Interviewer: We start with an 84-residue minibinder and its target, a Mor transcription activator family protein from Serratia.

The target sequence: MKNPQDYLPHLTENMRQMVGVIGIDNTLSIMKLYGGQSIEMVSGVKDSVIKRQITQAIGESAADLLIRYFSRETIYIQMVSSVESKILRSKRNQEIGIRFSELIKDNQNYNNAVRVLSGEFALSDRQIYKIITRI

The starting binder: SEKSEEALEIVRKFLAEIEGAIKAGEDFVSAFGPAAITHVSKLFKIFKSKESIRKIVSAFFNYFVSEDKEKALKEIEEVVRENQ

Modelled complex:
């Protein structure tokens, strides 16, 4: 698992809200359980399959709080794999930026640096150009 | 208002609990979850609107990811006062 703090920038607003209510570990558990689905939070008055599953995953206290917080809402549960892909891409792009700075410091011209990075990271020169101009 | 000050005290205790745990060597994630469950439950007793609580929770995250802690704290206090 990646450093949990790395997840925070890549979460949707509803997942960020969920972390604020039940914590990051419990939120990741919900994302593993229902990722890619839209969930309507059921009332706490009736025993339901969803309430039971959530309670088993994160405990009764966190489950009751989560269901109360999102009551009467249908929320999309973000996939963990989507966030992890964004983390990996963010780290890769950061490494590309560092390598670009090193190449320029070693007197490589801009086009040569892009060519070298394209080979090192197996990305097209257009992709490299996009990454380094956004950093 | 007394309800504003009660809510601000809950917020301050929440932030102090997390910062204290981090100073004691606990990582942010381990400290945040238990503290959030405790303190958000208390906020539901003060604030009837979940929209108000959602704004406050959002401001918590901004505090911990912010480079300017003083500004982020003022933003939390403003949100708390505006949602009384």

How does this design sit on the target?

Designer: It has no placement that can be trusted. All the structures and changes in binding we discuss are computed predictions, and none is a measurement.

Interviewer: The first variant has lysine in place of Glu67, in a binder loop whose contacts are still unknown. What happens?

Designer: The predicted effect is positive, and this becomes the current lead, on which further replacements are made. Lys67 makes no consistent contact with the target, so the contacts don't explain why reversing the charge helps.

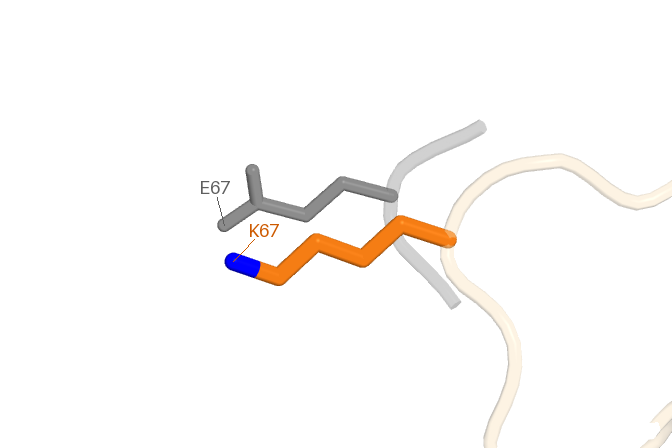
Lysine in place of Glu67, with no target residue near enough to draw; close-ups show old side chains in gray, new ones in orange and target residues in blue. Only one of the repeated predictions is pictured each time, with dashes for its possible hydrogen bonds; some don't hold up in repeat predictions, and the text doesn't count them.

Interviewer: In the binder's second helix, Phe28 just grazes the target's Gln5. What about histidine in place of Phe28?

Designer: The predicted effect is neutral, so phenylalanine stays. Histidine brushes the same glutamine, which suggests that neither ring contributes much here.

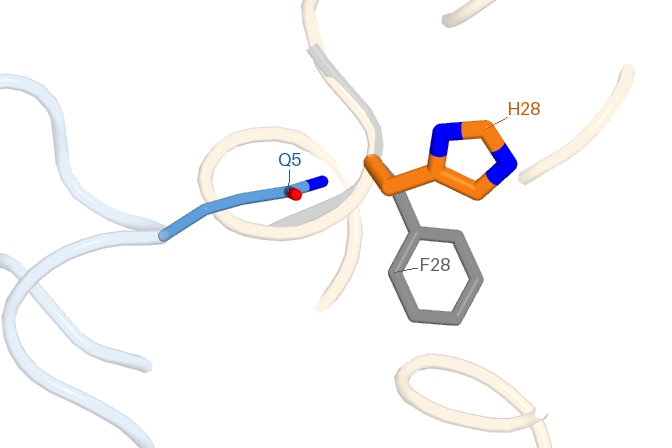
Histidine in place of Phe28, beside the target's Gln5.

Interviewer: Val57, in the binder's third helix, rests against the target's Gly20 and Val21. How does tryptophan in place of Val57 fare?

Designer: Its predicted effect is strongly negative, and the binder no longer has a reliable placement. Glycine lets a neighboring helix come very close, probably leaving too little room for tryptophan's double ring.

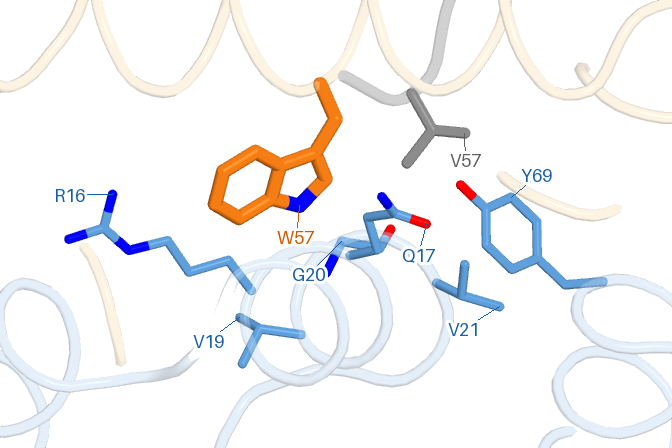
Tryptophan in place of Val57, with the target's Gln17, Gly20, Val21 and Tyr69.

Interviewer: And isoleucine in place of Arg54? That third-helix arginine lies against the target's Tyr69 and Phe70 and forms a salt bridge with its Glu73.

Designer: The prediction is strongly negative, with the binder's position left uncertain. Isoleucine has no charge to pair with glutamate, which may account for the loss.

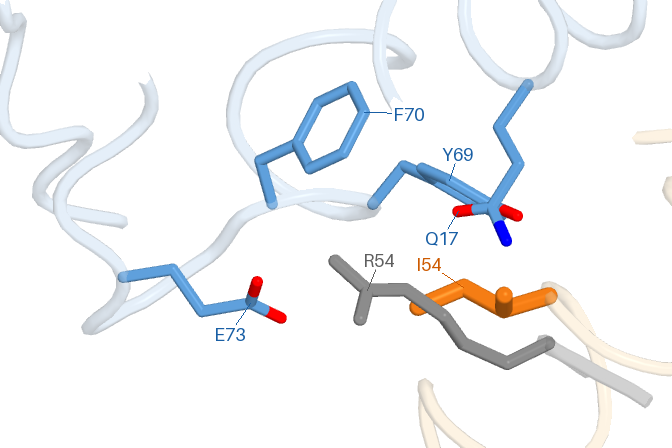
Isoleucine in place of Arg54, overlaid on the earlier design's pose, with the target's Gln17, Tyr69, Phe70 and Glu73.

Interviewer: With those same contacts at stake, what does leucine in place of Arg54 do?

Designer: It also has a large negative predicted effect, and no dependable pose emerges. Two differently branched hydrophobic residues fare alike, so arginine's charge and reach are probably what matter. The current lead keeps Arg54.

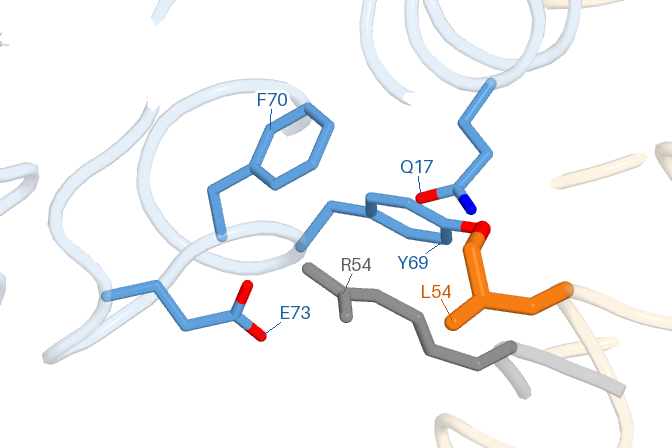
Leucine in place of Arg54, with the target's Gln17, Tyr69, Phe70 and Glu73.

Interviewer: The next variant has proline in place of Ser41 and glutamate in place of Lys45, both in the second helix. The serine skims the target's Leu65, and the lysine has no regular partner.

Designer: Together they have a positive predicted effect, and both join the current lead. Pro41 sits against the target's Leu65, Glu45 forms a salt bridge with the target's Arg68, and the binder's Lys50 now meets the target's Glu73. A nonpolar ring suits leucine and a negative charge suits arginine, but neither replacement can be credited alone.

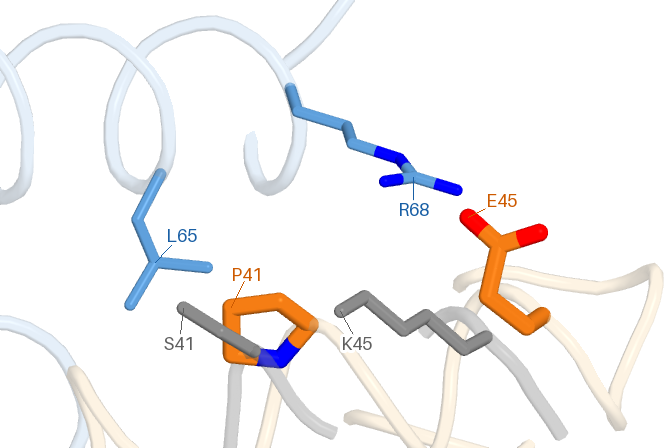
Proline in place of Ser41 and glutamate in place of Lys45, with the target's Leu65 and Arg68.

Interviewer: In the third helix, take tyrosine in place of Phe61 with alanine in place of Phe64. Phe61 touches the target's Leu8, Val19 and Gly20, while Phe64 has no lasting contact.

Designer: The predicted effect is positive, and both carry forward. Tyr61 hydrogen-bonds to the backbone of the target's Leu8 and lies against its Arg16 and Val19, while Ala64 lightly brushes the target's Gln5, Leu8 and Val19. Other contacts shift: the binder's Lys50 gains a hydrogen bond to the backbone of the target's Tyr69, for instance, while its Ile37 leaves the target's Ile22. The added hydroxyl, the reduced bulk or both could be responsible.

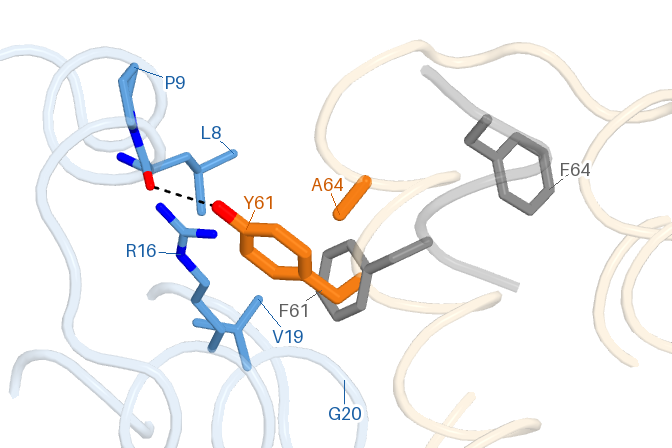
Tyrosine in place of Phe61 and alanine in place of Phe64, with the target's Leu8, Pro9, Arg16, Val19 and Gly20.

Interviewer: The binder's Val57 now touches the target's Gln17, Gly20, Val21 and Tyr69. What comes of isoleucine in place of Val57?

Designer: A large negative predicted effect. Isoleucine keeps the target's Gly20 and Tyr69 but loses the others, and the binder's Ile37 comes off the target's Ser61 and Ala62. The site seems so snug that one extra carbon disturbs how the helices sit.

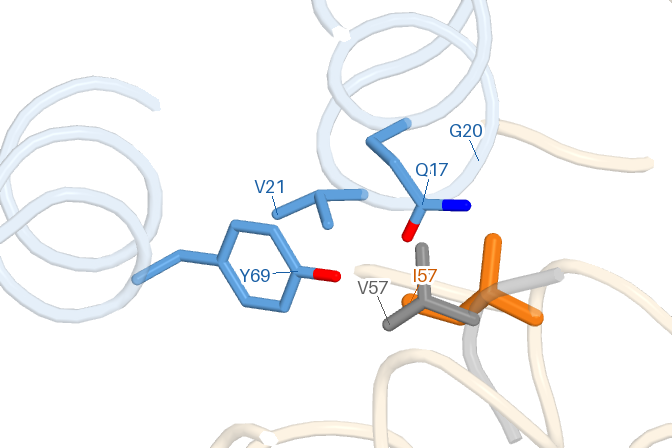
Isoleucine in place of Val57, with the target's Gln17, Gly20, Val21 and Tyr69.

Interviewer: What about tryptophan in place of Ile37, the second-helix residue resting on the target's Ser61 and Ala62?

Designer: That is sharply negative in the prediction. Tryptophan meets the target's Ile22 and Asn26 instead, and the binder's Phe60 loses the target's Gly20. The ring is probably too large for the space isoleucine fills.

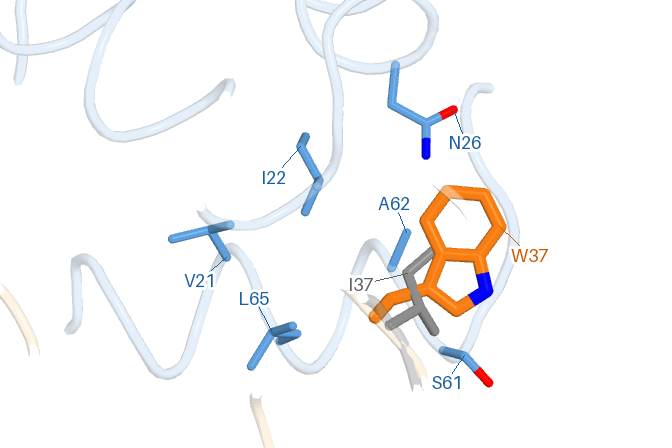
Tryptophan in place of Ile37, with the target's Ile22, Asn26, Ser61 and Ala62.

Interviewer: Glu6, in the binder's first helix, has no stable contact with the target. What does lysine in place of Glu6 do?

Designer: The predicted effect is positive, making this the current lead. Lys6 has no stable contact either. Overall charge might matter, but the contacts offer no explanation.

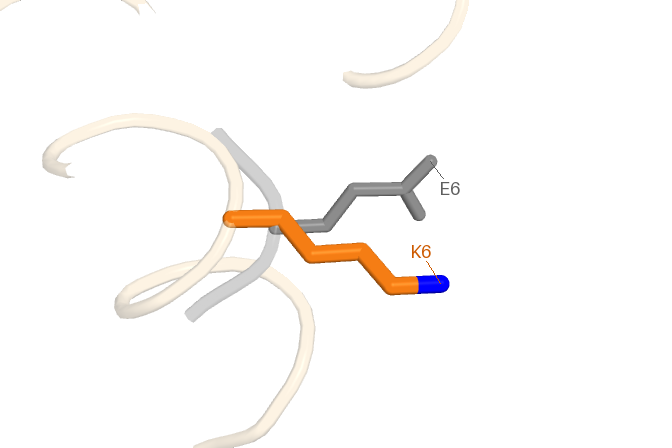
Lysine in place of Glu6, with no target residue close enough to draw.

Interviewer: Now glycine in place of Ala64, which only grazes the target's Gln5, Leu8, Val19 and Ile24.

Designer: The predicted effect is strongly negative, so alanine stays. Glycine makes no steady contact, and among other shifts, the binder's Phe60 and Tyr61 lose the target's Gly20 and Val19, respectively. Glycine tends to loosen helices, which may unsettle this stretch.

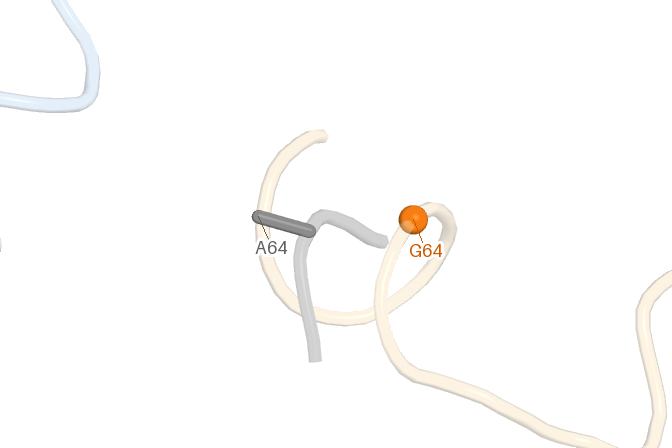
Glycine in place of Ala64, with the old binder overlaid on the new pose and no target residue near enough to draw.

Interviewer: Another variant combines phenylalanine in place of Ile37 with valine in place of Ile53. Ile37 contacts the target's Ser61 and Ala62, and Ile53, in the third helix, contacts the target's Tyr69.

Designer: The pair's predicted effect is heavily negative. Phe37 lies against the target's Ile22, Ala62 and Leu65, Val53 hardly reaches the target's Tyr69, and the binder's Glu45 loses its salt bridge. Added bulk at one position, lost bulk at the other, or both may be to blame.

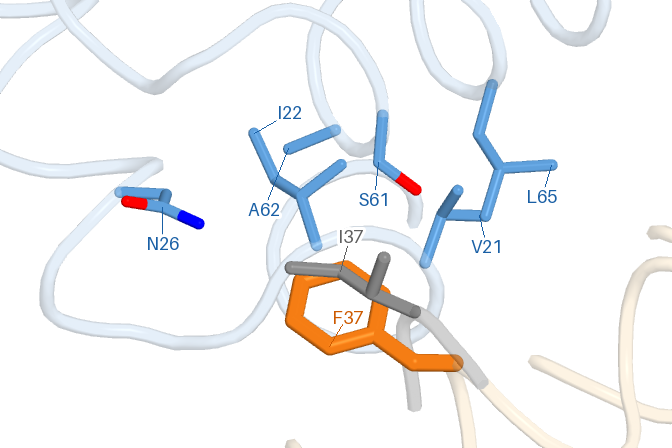
Phenylalanine in place of Ile37, with the target's Ile22, Ser61, Ala62 and Leu65.

Interviewer: How about asparagine in place of Val29? That second-helix valine sits against the target's Pro4, Gln5, Ile24 and Asp25.

Designer: Here the predicted effect is positive, and Asn29 enters the current lead. It retains only the target's Ile24, while the binder's Val65 gains a backbone hydrogen bond to the target's Gln5. A polar residue may suit this partly polar patch and let the glutamine settle elsewhere.

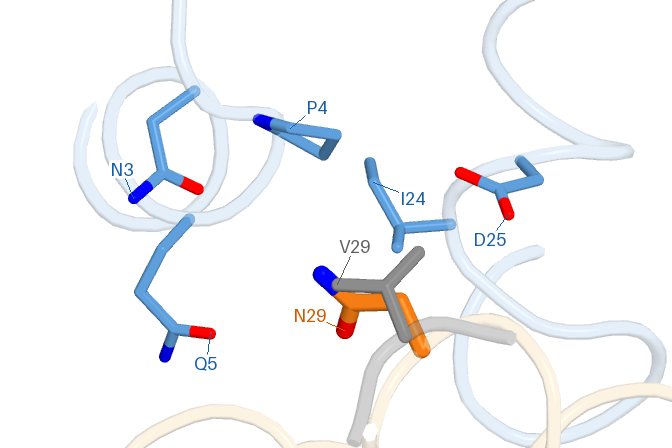
Asparagine in place of Val29, with the target's Asn3, Pro4, Gln5, Ile24 and Asp25.

Interviewer: Further along that helix, Val40 touches the target's Leu65. What of leucine in place of Val40?

Designer: The prediction is essentially unchanged, so valine remains. Leucine reaches the target's Val21 instead, while the binder's Lys50 loses the target's Tyr69 and its Tyr61 stops packing against the target's Leu8. The gain and losses may roughly cancel.

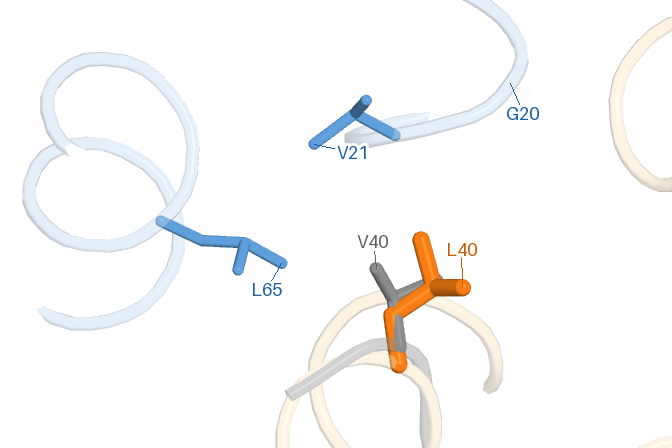
Leucine in place of Val40, with the target's Gly20, Val21 and Leu65.

Interviewer: Consider aspartate in place of Phe44 with leucine in place of Lys50. From the second helix, Phe44 contacts the target's Leu65, Arg68 and Tyr69. From the third, Lys50 lies against that tyrosine, hydrogen-bonds to its backbone and forms a salt bridge with the target's Glu73.

Designer: The predicted effect is strongly negative, and the binder cannot be placed with confidence. Aspartate brings a charge to a largely nonpolar patch, and leucine cannot make lysine's polar bonds. Either could be enough.

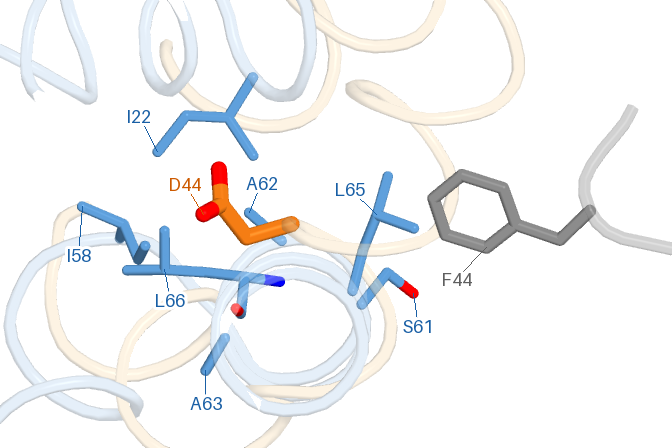
Aspartate in place of Phe44, overlaid on the earlier design's pose, with target residues including Ile22, Ser61, Ala62 and Leu65.

Interviewer: Gly33, in the binder's second helix, lightly touches the target's Ile22 and Gly23. What happens with tyrosine in place of Gly33?

Designer: A large negative effect is predicted. The ring reaches the target's Asn26 and Ala62, but those new contacts probably come at the cost of the close approach that glycine allows.

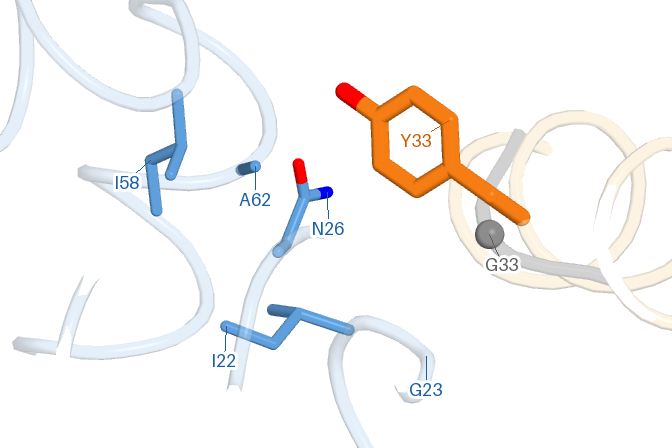
Tyrosine in place of Gly33, with the target's Ile22, Gly23, Asn26, Ile58 and Ala62.

Interviewer: Its neighbor Phe32 covers the target's Gly20 and Gly23. And proline in place of Phe32?

Designer: The predicted effect is markedly negative, leaving no trustworthy pose. Proline removes a flat ring that can lie over glycines, and it may also distort the helix at this position.

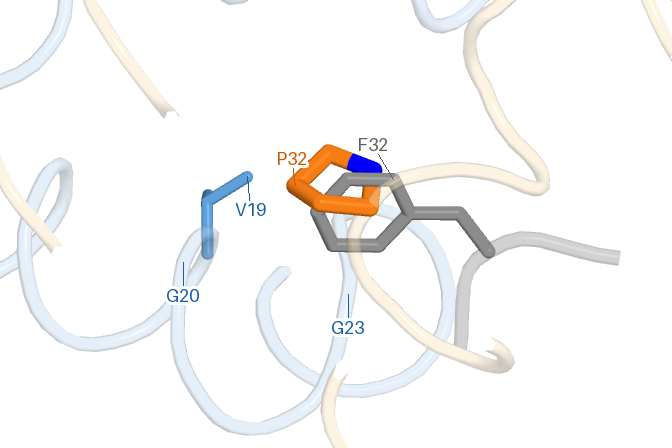
Proline in place of Phe32, with the target's Val19, Gly20 and Gly23.

Interviewer: What about asparagine in place of Val57 together with tyrosine in place of Phe60? Both third-helix residues touch the target's Gly20, and the valine also meets the target's Gln17, Val21 and Tyr69.

Designer: This is strongly negative in the prediction, and the binder's placement becomes uncertain. Both replacements add polar groups that may be buried without partners, though their effects can't be separated.

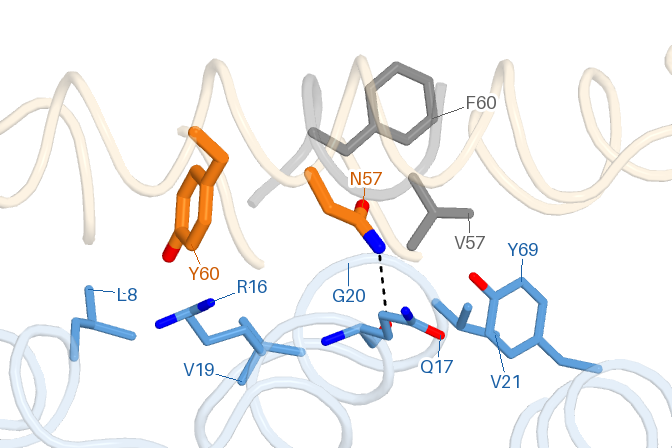
Asparagine in place of Val57 and tyrosine in place of Phe60, with the target's Gln17, Gly20, Val21 and Tyr69.

Interviewer: And leucine in place of Ile37 with methionine in place of Phe60? Ile37 now rests on the target's Ser61, Ala62 and Leu65, and Phe60 on the target's Gly20.

Designer: The predicted effect is negative, so neither is kept. Leucine preserves isoleucine's contacts, but methionine only skims the glycine, and the binder's Lys67 loses a hydrogen bond it has acquired with the target's Gln5. Losing the flat ring is a plausible cause, although leucine may contribute.

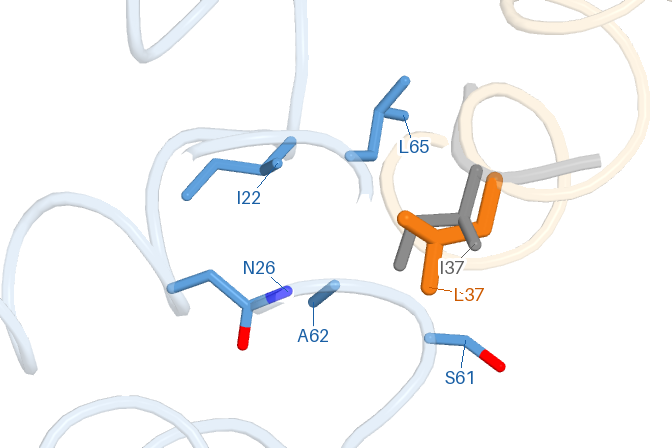
Leucine in place of Ile37, with the target's Ile22, Asn26, Ser61, Ala62 and Leu65.

Interviewer: Which design comes out best overall?

Designer: The one with lysine in place of both Glu6 and Glu67, asparagine in place of Val29, proline in place of Ser41, glutamate in place of Lys45, tyrosine in place of Phe61 and alanine in place of Phe64. Against the start, the predicted effect is strongly positive, and the interface is modelled with confidence.

Its sequence: SEKSEKALEIVRKFLAEIEGAIKAGEDFNSAFGPAAITHVPKLFEIFKSKESIRKIVSAFYNYAVSKDKEKALKEIEEVVRENQ

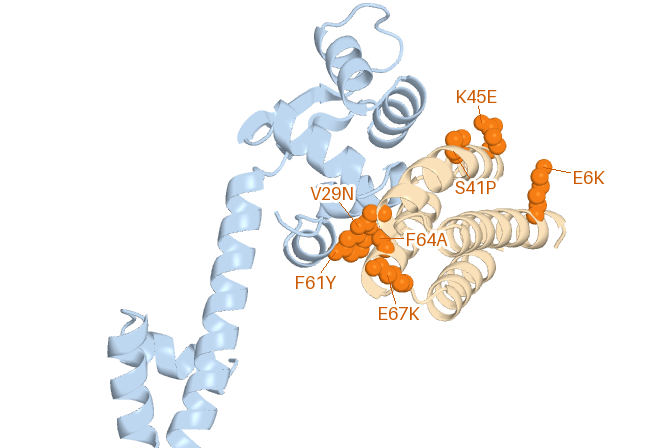
The whole final complex, with the target pale blue, the binder pale orange and side chains that differ from the start as orange spheres.

Interviewer: So what does this target want from a binder?

Designer: The predictions favor a closely fitted nonpolar core on the binder's second and third helices. Around the target's Gly20 and Gly23, that means flat rings at binder positions 32 and 60, valine at 57 and glycine at 33. Along the target's helix from Ser61 to Tyr69, it means the binder's Ile37, Val40, Pro41, Phe44 and Ile53.

Around that core, they favor matched polar partners: the binder's Glu45 for the target's Arg68, its Lys50 and Arg54 for the target's Glu73, and its Tyr61 for the backbone of the target's Leu8. The target's Gln5 hydrogen-bonds to the binder's Lys67 and to the backbone of the binder's Ala64 and Val65.

They disfavor extra bulk at binder positions 33, 37 and 57, hydrophobic replacements for Arg54, proline at 32 and glycine at 64. Polar groups in the core also look unfavorable, though that evidence comes only from paired replacements.